# Reading a nanobody interface on YjcQ

A glutamate on a helix of the Clostridium protein YjcQ sits at the centre of this site, offering hydrogen bonds beside a patch of nonpolar side chains. The binder is a nanobody, numbered sequentially along its chain rather than by an antibody scheme. All structures are computed, and each statement about binding is a prediction drawn from a modelled interface, not a measurement.

Target: MGVSLLPLENDLLRLKILWELYQSLFNVCYYGEIQTQRYKIESDNISNVLAALYYLDNKGYINVRNTKEKDVLIIYIRSRGIDEIEDRWKRGNMLLFGSAYNNILVREVNNENSKD

Starting nanobody: QVQLVESGGGLVQAGGSLRLSCAVSGRTSEISRMGWFRQAPGKEREFVAGIGWLLGTSYVADSAKGRFTISRDNAKNSVYLQMDSLKPEDTALYYCAALLLGGPGNVRDPKDYSYWGQGTQVTVSS

Computed backbone of the complex, before any changes:
Amino acid sequence: MGVSLLPLENDLLRLKILWELYQSLFNVCYYGEIQTQRYKIESDNISNVLAALYYLDNKGYINVRNTKEKDVLIIYIRSRGIDEIEDRWKRGNMLLFGSAYNNILVREVNNENSKD
Amino acid sequence: QVQLVESGGGLVQAGGSLRLSCAVSGRTSEISRMGWFRQAPGKEREFVAGIGWLLGTSYVADSAKGRFTISRDNAKNSVYLQMDSLKPEDTALYYCAALLLGGPGNVRDPKDYSYWGQGTQVTVSS
């Protein structure tokens, strides 16, 4: 088990995953390529990434399938995930799951300023 | 603030190979994607390849498909562009760029990228 994340950091991780998969819609030739996209999950934070993927899959926002290769998954965004991202854009709002995302962004800005 | 520093450019003969590197530092938690773009004299900056920061989904422009490969090293916060079978028309200034969370950007459009490196020159002689 990797380092435990705060609840707000889990929300941000889920948002990052959903955004990355949503943006994939604009980078492939057709939808079928999206449904067969293979990902090798390489992260110092792999257990938290996998937990976020599993959560989003259980929520119906994405689909996650194992492959024959260790640590290689097929991952794609489902219509419910697309709707969630686009609903946020339509409302001019980047809050995926309420206000938690804003609090995380404010924390990160403050941390970056202290390093400067 | 995100800092991007490219390296690995140079002079190479047609058919040769180069590997470009982009060292990423600063506030990386806001990065959604990294991209490589290039600009030849008198031309607009064009997309070469991109990679998702977290999941590693990679995309390569049609002009470079089968010849260029983009990859990411999570431990080193670095992004690489492996350029094989180089052609004189690949000659350009190559830029690394970061696209941040917070917008539905077109990942192939340079206007949607917030941070840019200084560029590294690639020159392919015939």

The glutamate is the target's E20. At the start, the binder's CDR2 loop hydrogen-bonds to it and leans on target L13, I17, L21 and Y39. CDR1 and CDR3 meet target K16, W19, Q23 and N27.

## 1. G105→V

Binder G105, in CDR3, only grazes target Q23. Status of G105→V: predicted affinity improves over the starting design, and the mutation is kept. The valine nestles against target W19, Y22, Q23 and F26, and its backbone bonds to N27. It probably covers an aromatic surface that glycine leaves bare.

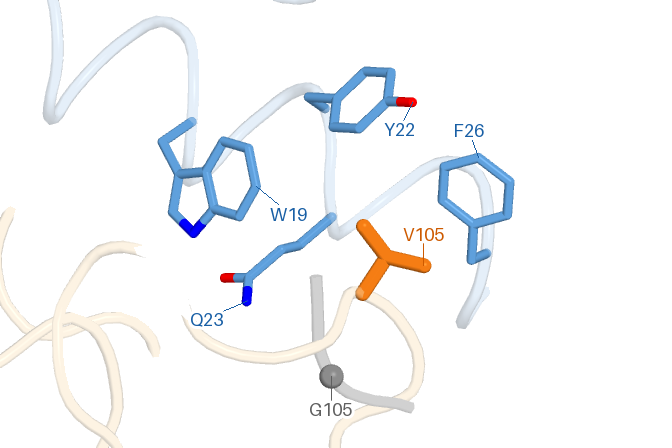
G105→V beside target W19, Y22, Q23 and F26, with the old side chain gray, the new one orange and target residues blue. Only one of the repeated predictions is pictured each time, with dashes for its possible hydrogen bonds; some don't hold up in repeat predictions, and the text doesn't count them.

## 2. L101→V

Binder L101, in CDR3, rests against target K16. The verdict on L101→V is reduced predicted binding, so leucine stays. Valine reaches target K16, F97 and Y101, but binder T57 loses its hydrogen bonds to E20, and binder L55 leaves I17. The shorter side chain may seat the nanobody differently, at CDR2's expense.

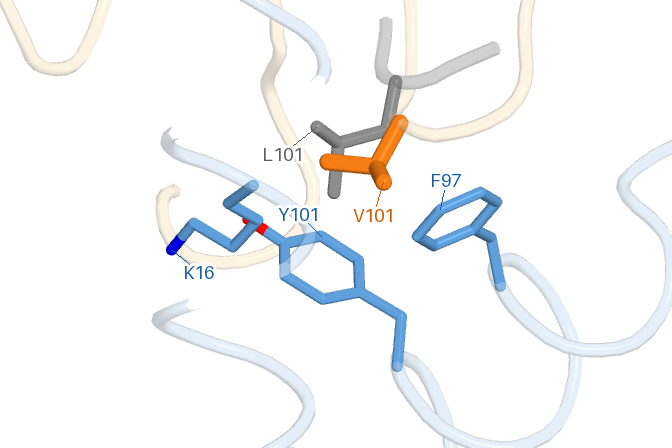
L101→V with target K16, F97 and Y101.

## 3. E30→I/L54→V/L99→Q

Binder E30 (CDR1) lies against target Y101, L54 (CDR2) covers L13, K16 and I17, and L99 (CDR3) brushes Q23. With these mutations in place, the binder is predicted to outperform the best design so far, and all three carry forward.

I30 offers target Y101 a nonpolar neighbour, V54 adds contact with V49, and Q99 hydrogen-bonds to Q23. Each is chemically plausible, but none can be credited alone.

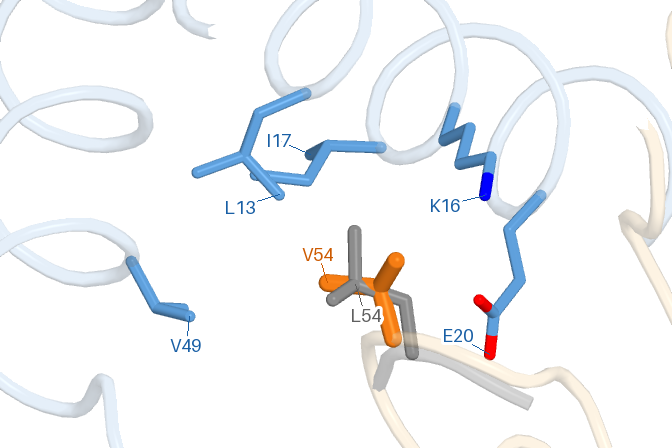
L54→V among target L13, K16, I17, E20 and V49.

## 4. R27→H

Binder R27, in CDR1, skims target Y101. Status of R27→H: predicted affinity stays about level with the best design so far, and arginine remains. Histidine settles against target V106, a contact that seems to be worth little.

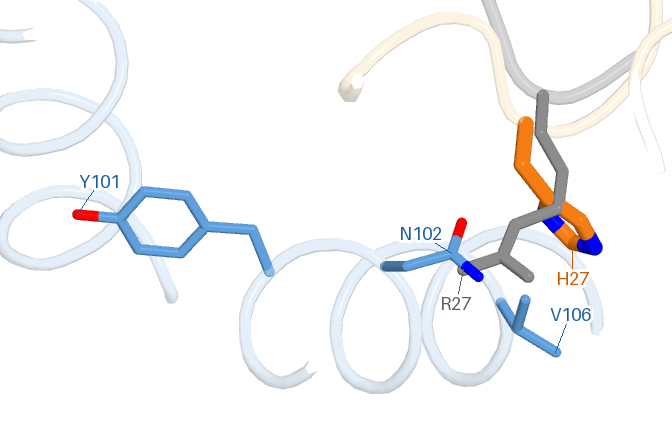
R27→H near target Y101, N102 and V106.

## 5. I30→L/V107→P

Binder I30 touches target Y101, while V107, in CDR3, lies across Q23 and N27. The verdict on this pair is weaker predicted binding, and it is dropped. L30 adds target L105, but P107 hardly reaches N27, and binder V105 loses its backbone bond there. Proline's rigid ring may distort CDR3, though its effect is not isolated.

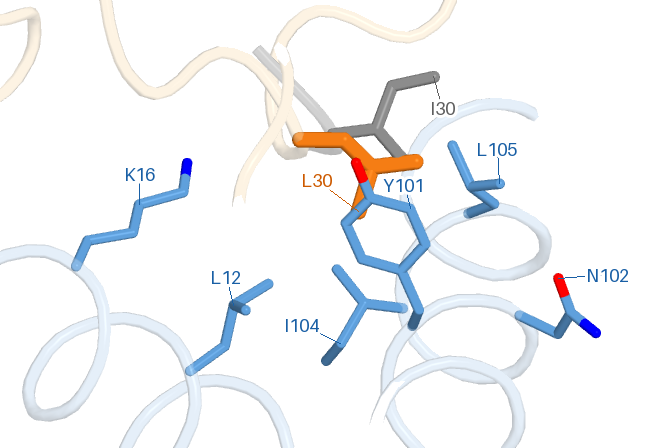
I30→L with target K16, Y101 and L105 among its surroundings.

## 6. R27→K/I31→W

In CDR1, binder R27 has slight contact with target Y101, and the backbone of I31 bonds to K16. With R27→K/I31→W in place, the binder is expected to roughly match the best design so far, which stands. K27 finds no lasting partner, and W31 only brushes target K16. Position 27 again appears to matter little.

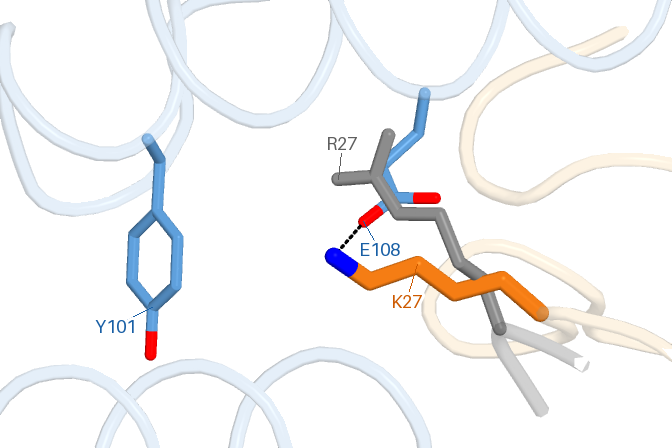
R27→K near target Y101 and E108.

## 7. R33→N/G52→N/V105→L

Binder R33 (CDR1) hydrogen-bonds to target Q23, G52 (CDR2) grazes E20, and V105 covers W19, Y22 and F26. Status of this mutant: predicted affinity falls far below the best design so far, and it is discarded. The model cannot place it reliably, so there are no new contacts to read, and any of the mutations could be responsible.

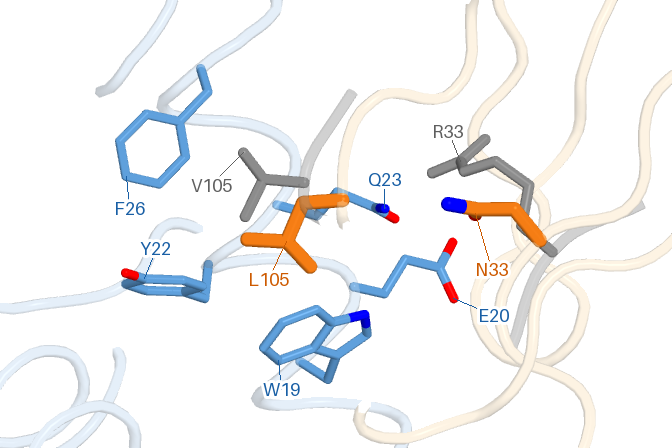
V105→L and R33→N laid onto the earlier design's pose, with target W19, E20, Y22, Q23 and F26.

## 8. G52→N

Here binder G52, at the fringe of target E20, changes alone. The verdict on G52→N is greatly reduced predicted binding, so glycine stays. Again no trustworthy pose emerges. This mutation is enough to account for the previous result, leaving R33→N and V105→L unjudged. CDR2 may lack room for a side chain here, or may need glycine's backbone freedom.

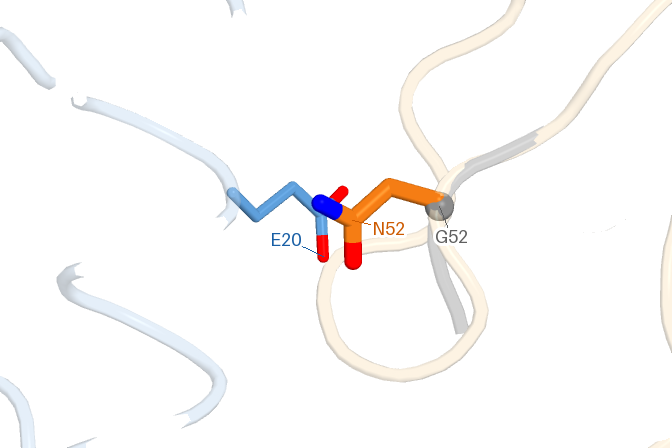
G52→N laid onto the earlier design's pose, beside target E20.

## 9. G52→P

The same binder glycine beside target E20 now becomes proline. With G52→P in place, the binder is predicted to fall far short of the best design so far, and the mutation is rejected.

Proline presses against target E20 and the backbone of binder W53 gains a bond to it, but binder G56 and T57 lose theirs. Binder D73 also approaches the like-charged target D44. Both replacements suggest that glycine lets the loop wrap around the glutamate.

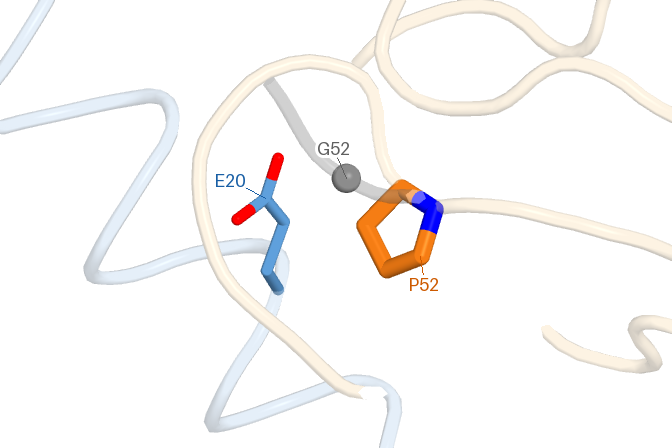
G52→P beside target E20.

## 10. I30→F/T57→L

Binder I30 contacts target Y101. T57, in CDR2, bonds to E20 through both backbone and side chain and leans on Y39. Status of I30→F/T57→L: predicted affinity is about the same, and neither is adopted.

F30 adds target L105. L57 keeps the backbone bond but has no hydroxyl to offer E20, and it trades Y39 for Q37. Gains and losses may cancel.

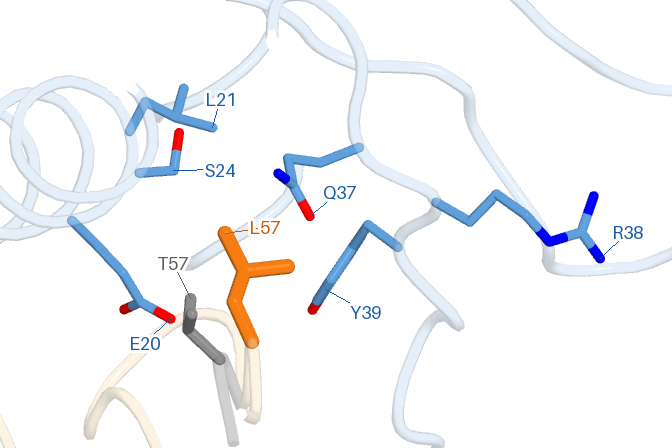
T57→L with target E20, Q37 and Y39 among its surroundings.

## 11. L55→V/Y59→F/G103→N

In CDR2, binder L55 sits among target I17, E20, L21 and Y39, and Y59 rests on N27. G103, in CDR3, skims W19. The verdict is essentially unchanged predicted binding, so the best design so far stands.

V55 gives up target L21, F59 adds S24 and E33, and N103 remains marginal. A smaller aliphatic residue seems tolerable at 55, at least in this company.

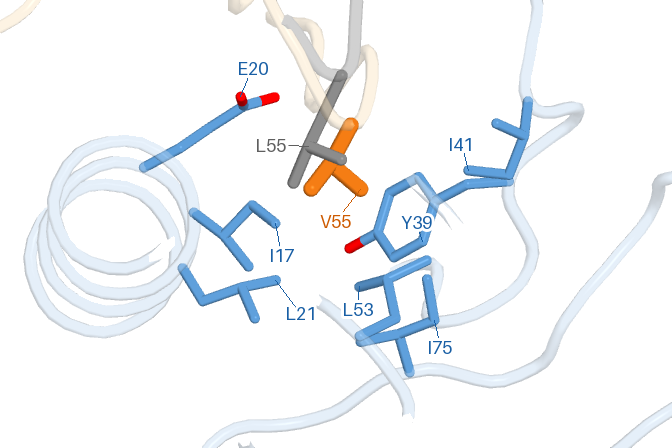
L55→V with target I17, E20, L21 and Y39 among its surroundings.

## 12. S29→A

Binder S29, in CDR1, bonds to target K16 through its backbone. With S29→A in place, the binder is predicted to perform much like the best design so far, and serine is retained. Alanine makes the same bond, which likely explains why the hydroxyl is not missed.

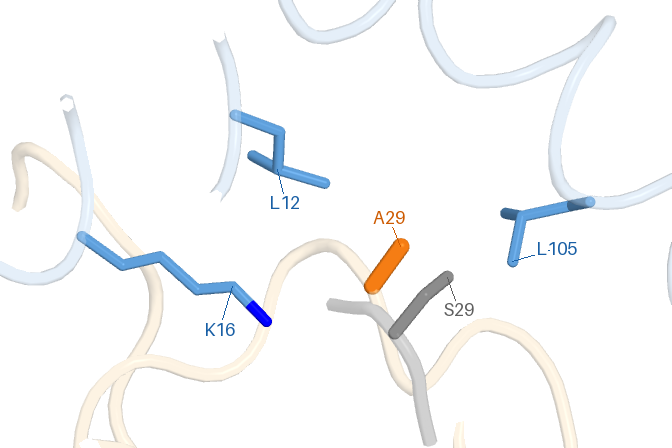
S29→A near target L12, K16 and L105.

## 13. L55→Y

Binder L55 occupies the hollow lined by target I17, L21 and Y39, with its backbone bonded to E20. Status of L55→Y: predicted affinity drops steeply, and leucine stays. The mutant has no dependable placement on the target. Tyrosine is probably too bulky for a space that accepts leucine or valine.

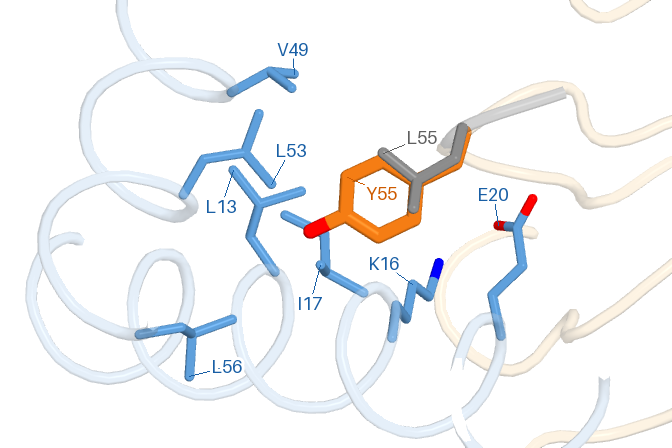
L55→Y laid onto the earlier design's pose, near target I17, E20, V49 and L53.

## 14. I30→N/S32→Y/R33→K

In CDR1, binder I30 meets target Y101, S32 brushes W19, and R33 bonds to Q23. The verdict on this mutant is much weaker predicted binding, and it is set aside.

The nanobody shifts on the target. N30 leaves Y101 and only grazes V109, while Y32 lies against W19. K33 still bonds to Q23, but binder Q99 no longer does. The larger tyrosine or the lost nonpolar contact could contribute, and this mutant cannot separate them.

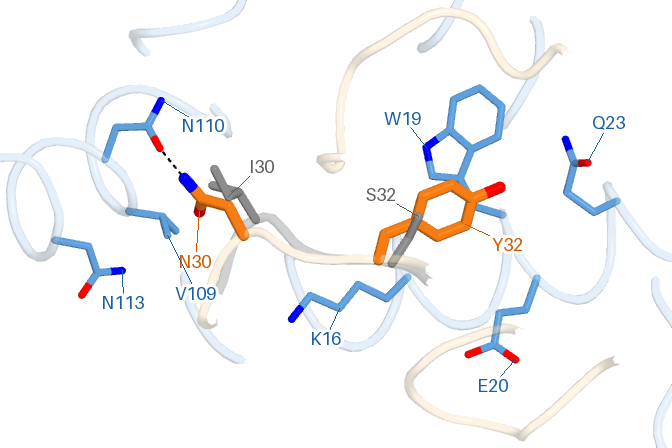
I30→N and S32→Y with target K16, W19, Q23 and V109 among their surroundings.

## 15. T57→S/P104→G

Binder T57 hydrogen-bonds to target E20 and touches Y39, while the backbone of P104, in CDR3, bonds to Q23. With T57→S/P104→G in place, the binder is predicted to surpass the best design so far, and both are kept.

The new residues preserve those contacts. Elsewhere, binder framework R72 forms a salt bridge with target E42, and binder V105 reaches W89. Smaller residues may let the loops settle more closely, though neither mutation is tested alone.

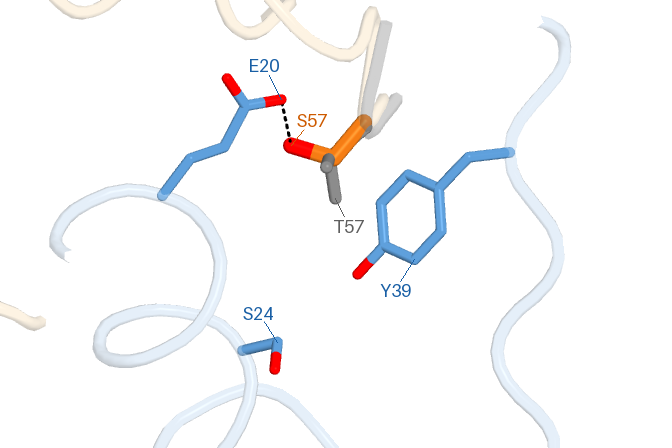
T57→S with target E20, S24 and Y39.

## 16. L55→F

Binder L55 now contacts target I75 as well as I17, E20, L21 and Y39. Status of L55→F: predicted affinity is sharply diminished, and leucine remains.

Phenylalanine additionally reaches target I41 and L53, but the backbone bonds from binder I31 to K16 and from binder G56 to E20 disappear. As with tyrosine, the ring seems too large, perhaps wedging the loops away from the helix.

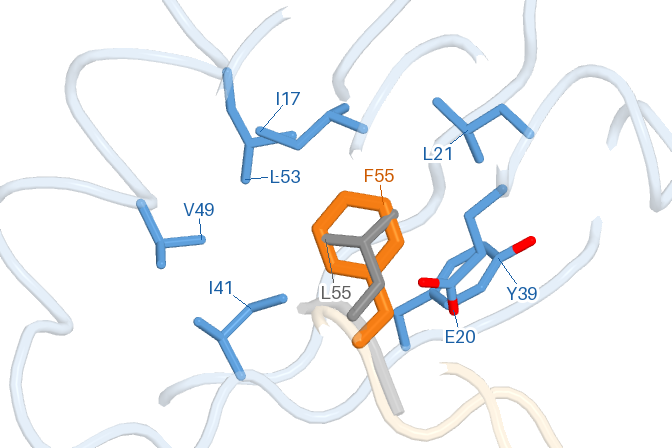
L55→F among target I17, L21, Y39, I41 and L53.

## What the target wants

The best design overall is mutant 15, which carries E30→I/L54→V/T57→S/L99→Q/P104→G/G105→V. It has a confidently modelled interface and is predicted to bind far better than the start.

Final nanobody: QVQLVESGGGLVQAGGSLRLSCAVSGRTSIISRMGWFRQAPGKEREFVAGIGWVLGSSYVADSAKGRFTISRDNAKNSVYLQMDSLKPEDTALYYCAAQLLGGGVNVRDPKDYSYWGQGTQVTVSS

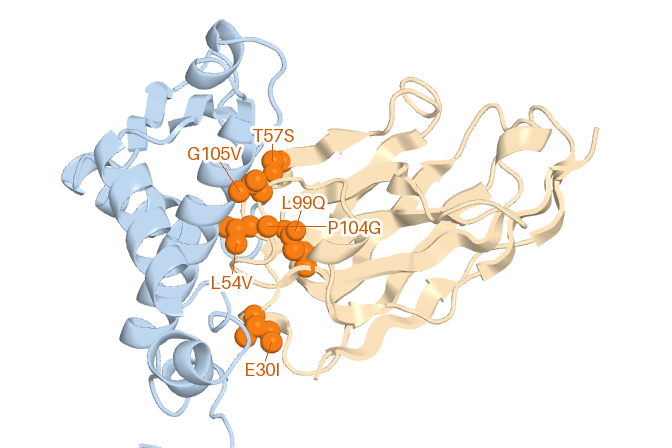
The final complex, with the target pale blue, the binder pale orange and side chains that differ from the start as orange spheres.

The predictions favor a CDR2 whose backbone, from 54 to 57, hydrogen-bonds to target E20. That goes with glycine at binder 52, modest aliphatic side chains at 54 and 55 for the patch around target I17, and a small hydroxyl residue at 57.

In CDR3, they favor valine at 105 against target Y22, F26 and W89, leucine at 101 beside K16 and W19, and valine at 107. Target Q23 takes polar partners, here binder R33, Q99 and the backbone of G104. In CDR1, a nonpolar residue at 30 appears acceptable, and the side chains at 27 and 29 seem to matter little.

The predictions disfavor replacing binder G52, putting an aromatic ring at 55 or shortening L101, and they cast doubt on proline at 107. On this target, extra nonpolar contact does not appear to repay the loss of the binder's backbone bonds to E20.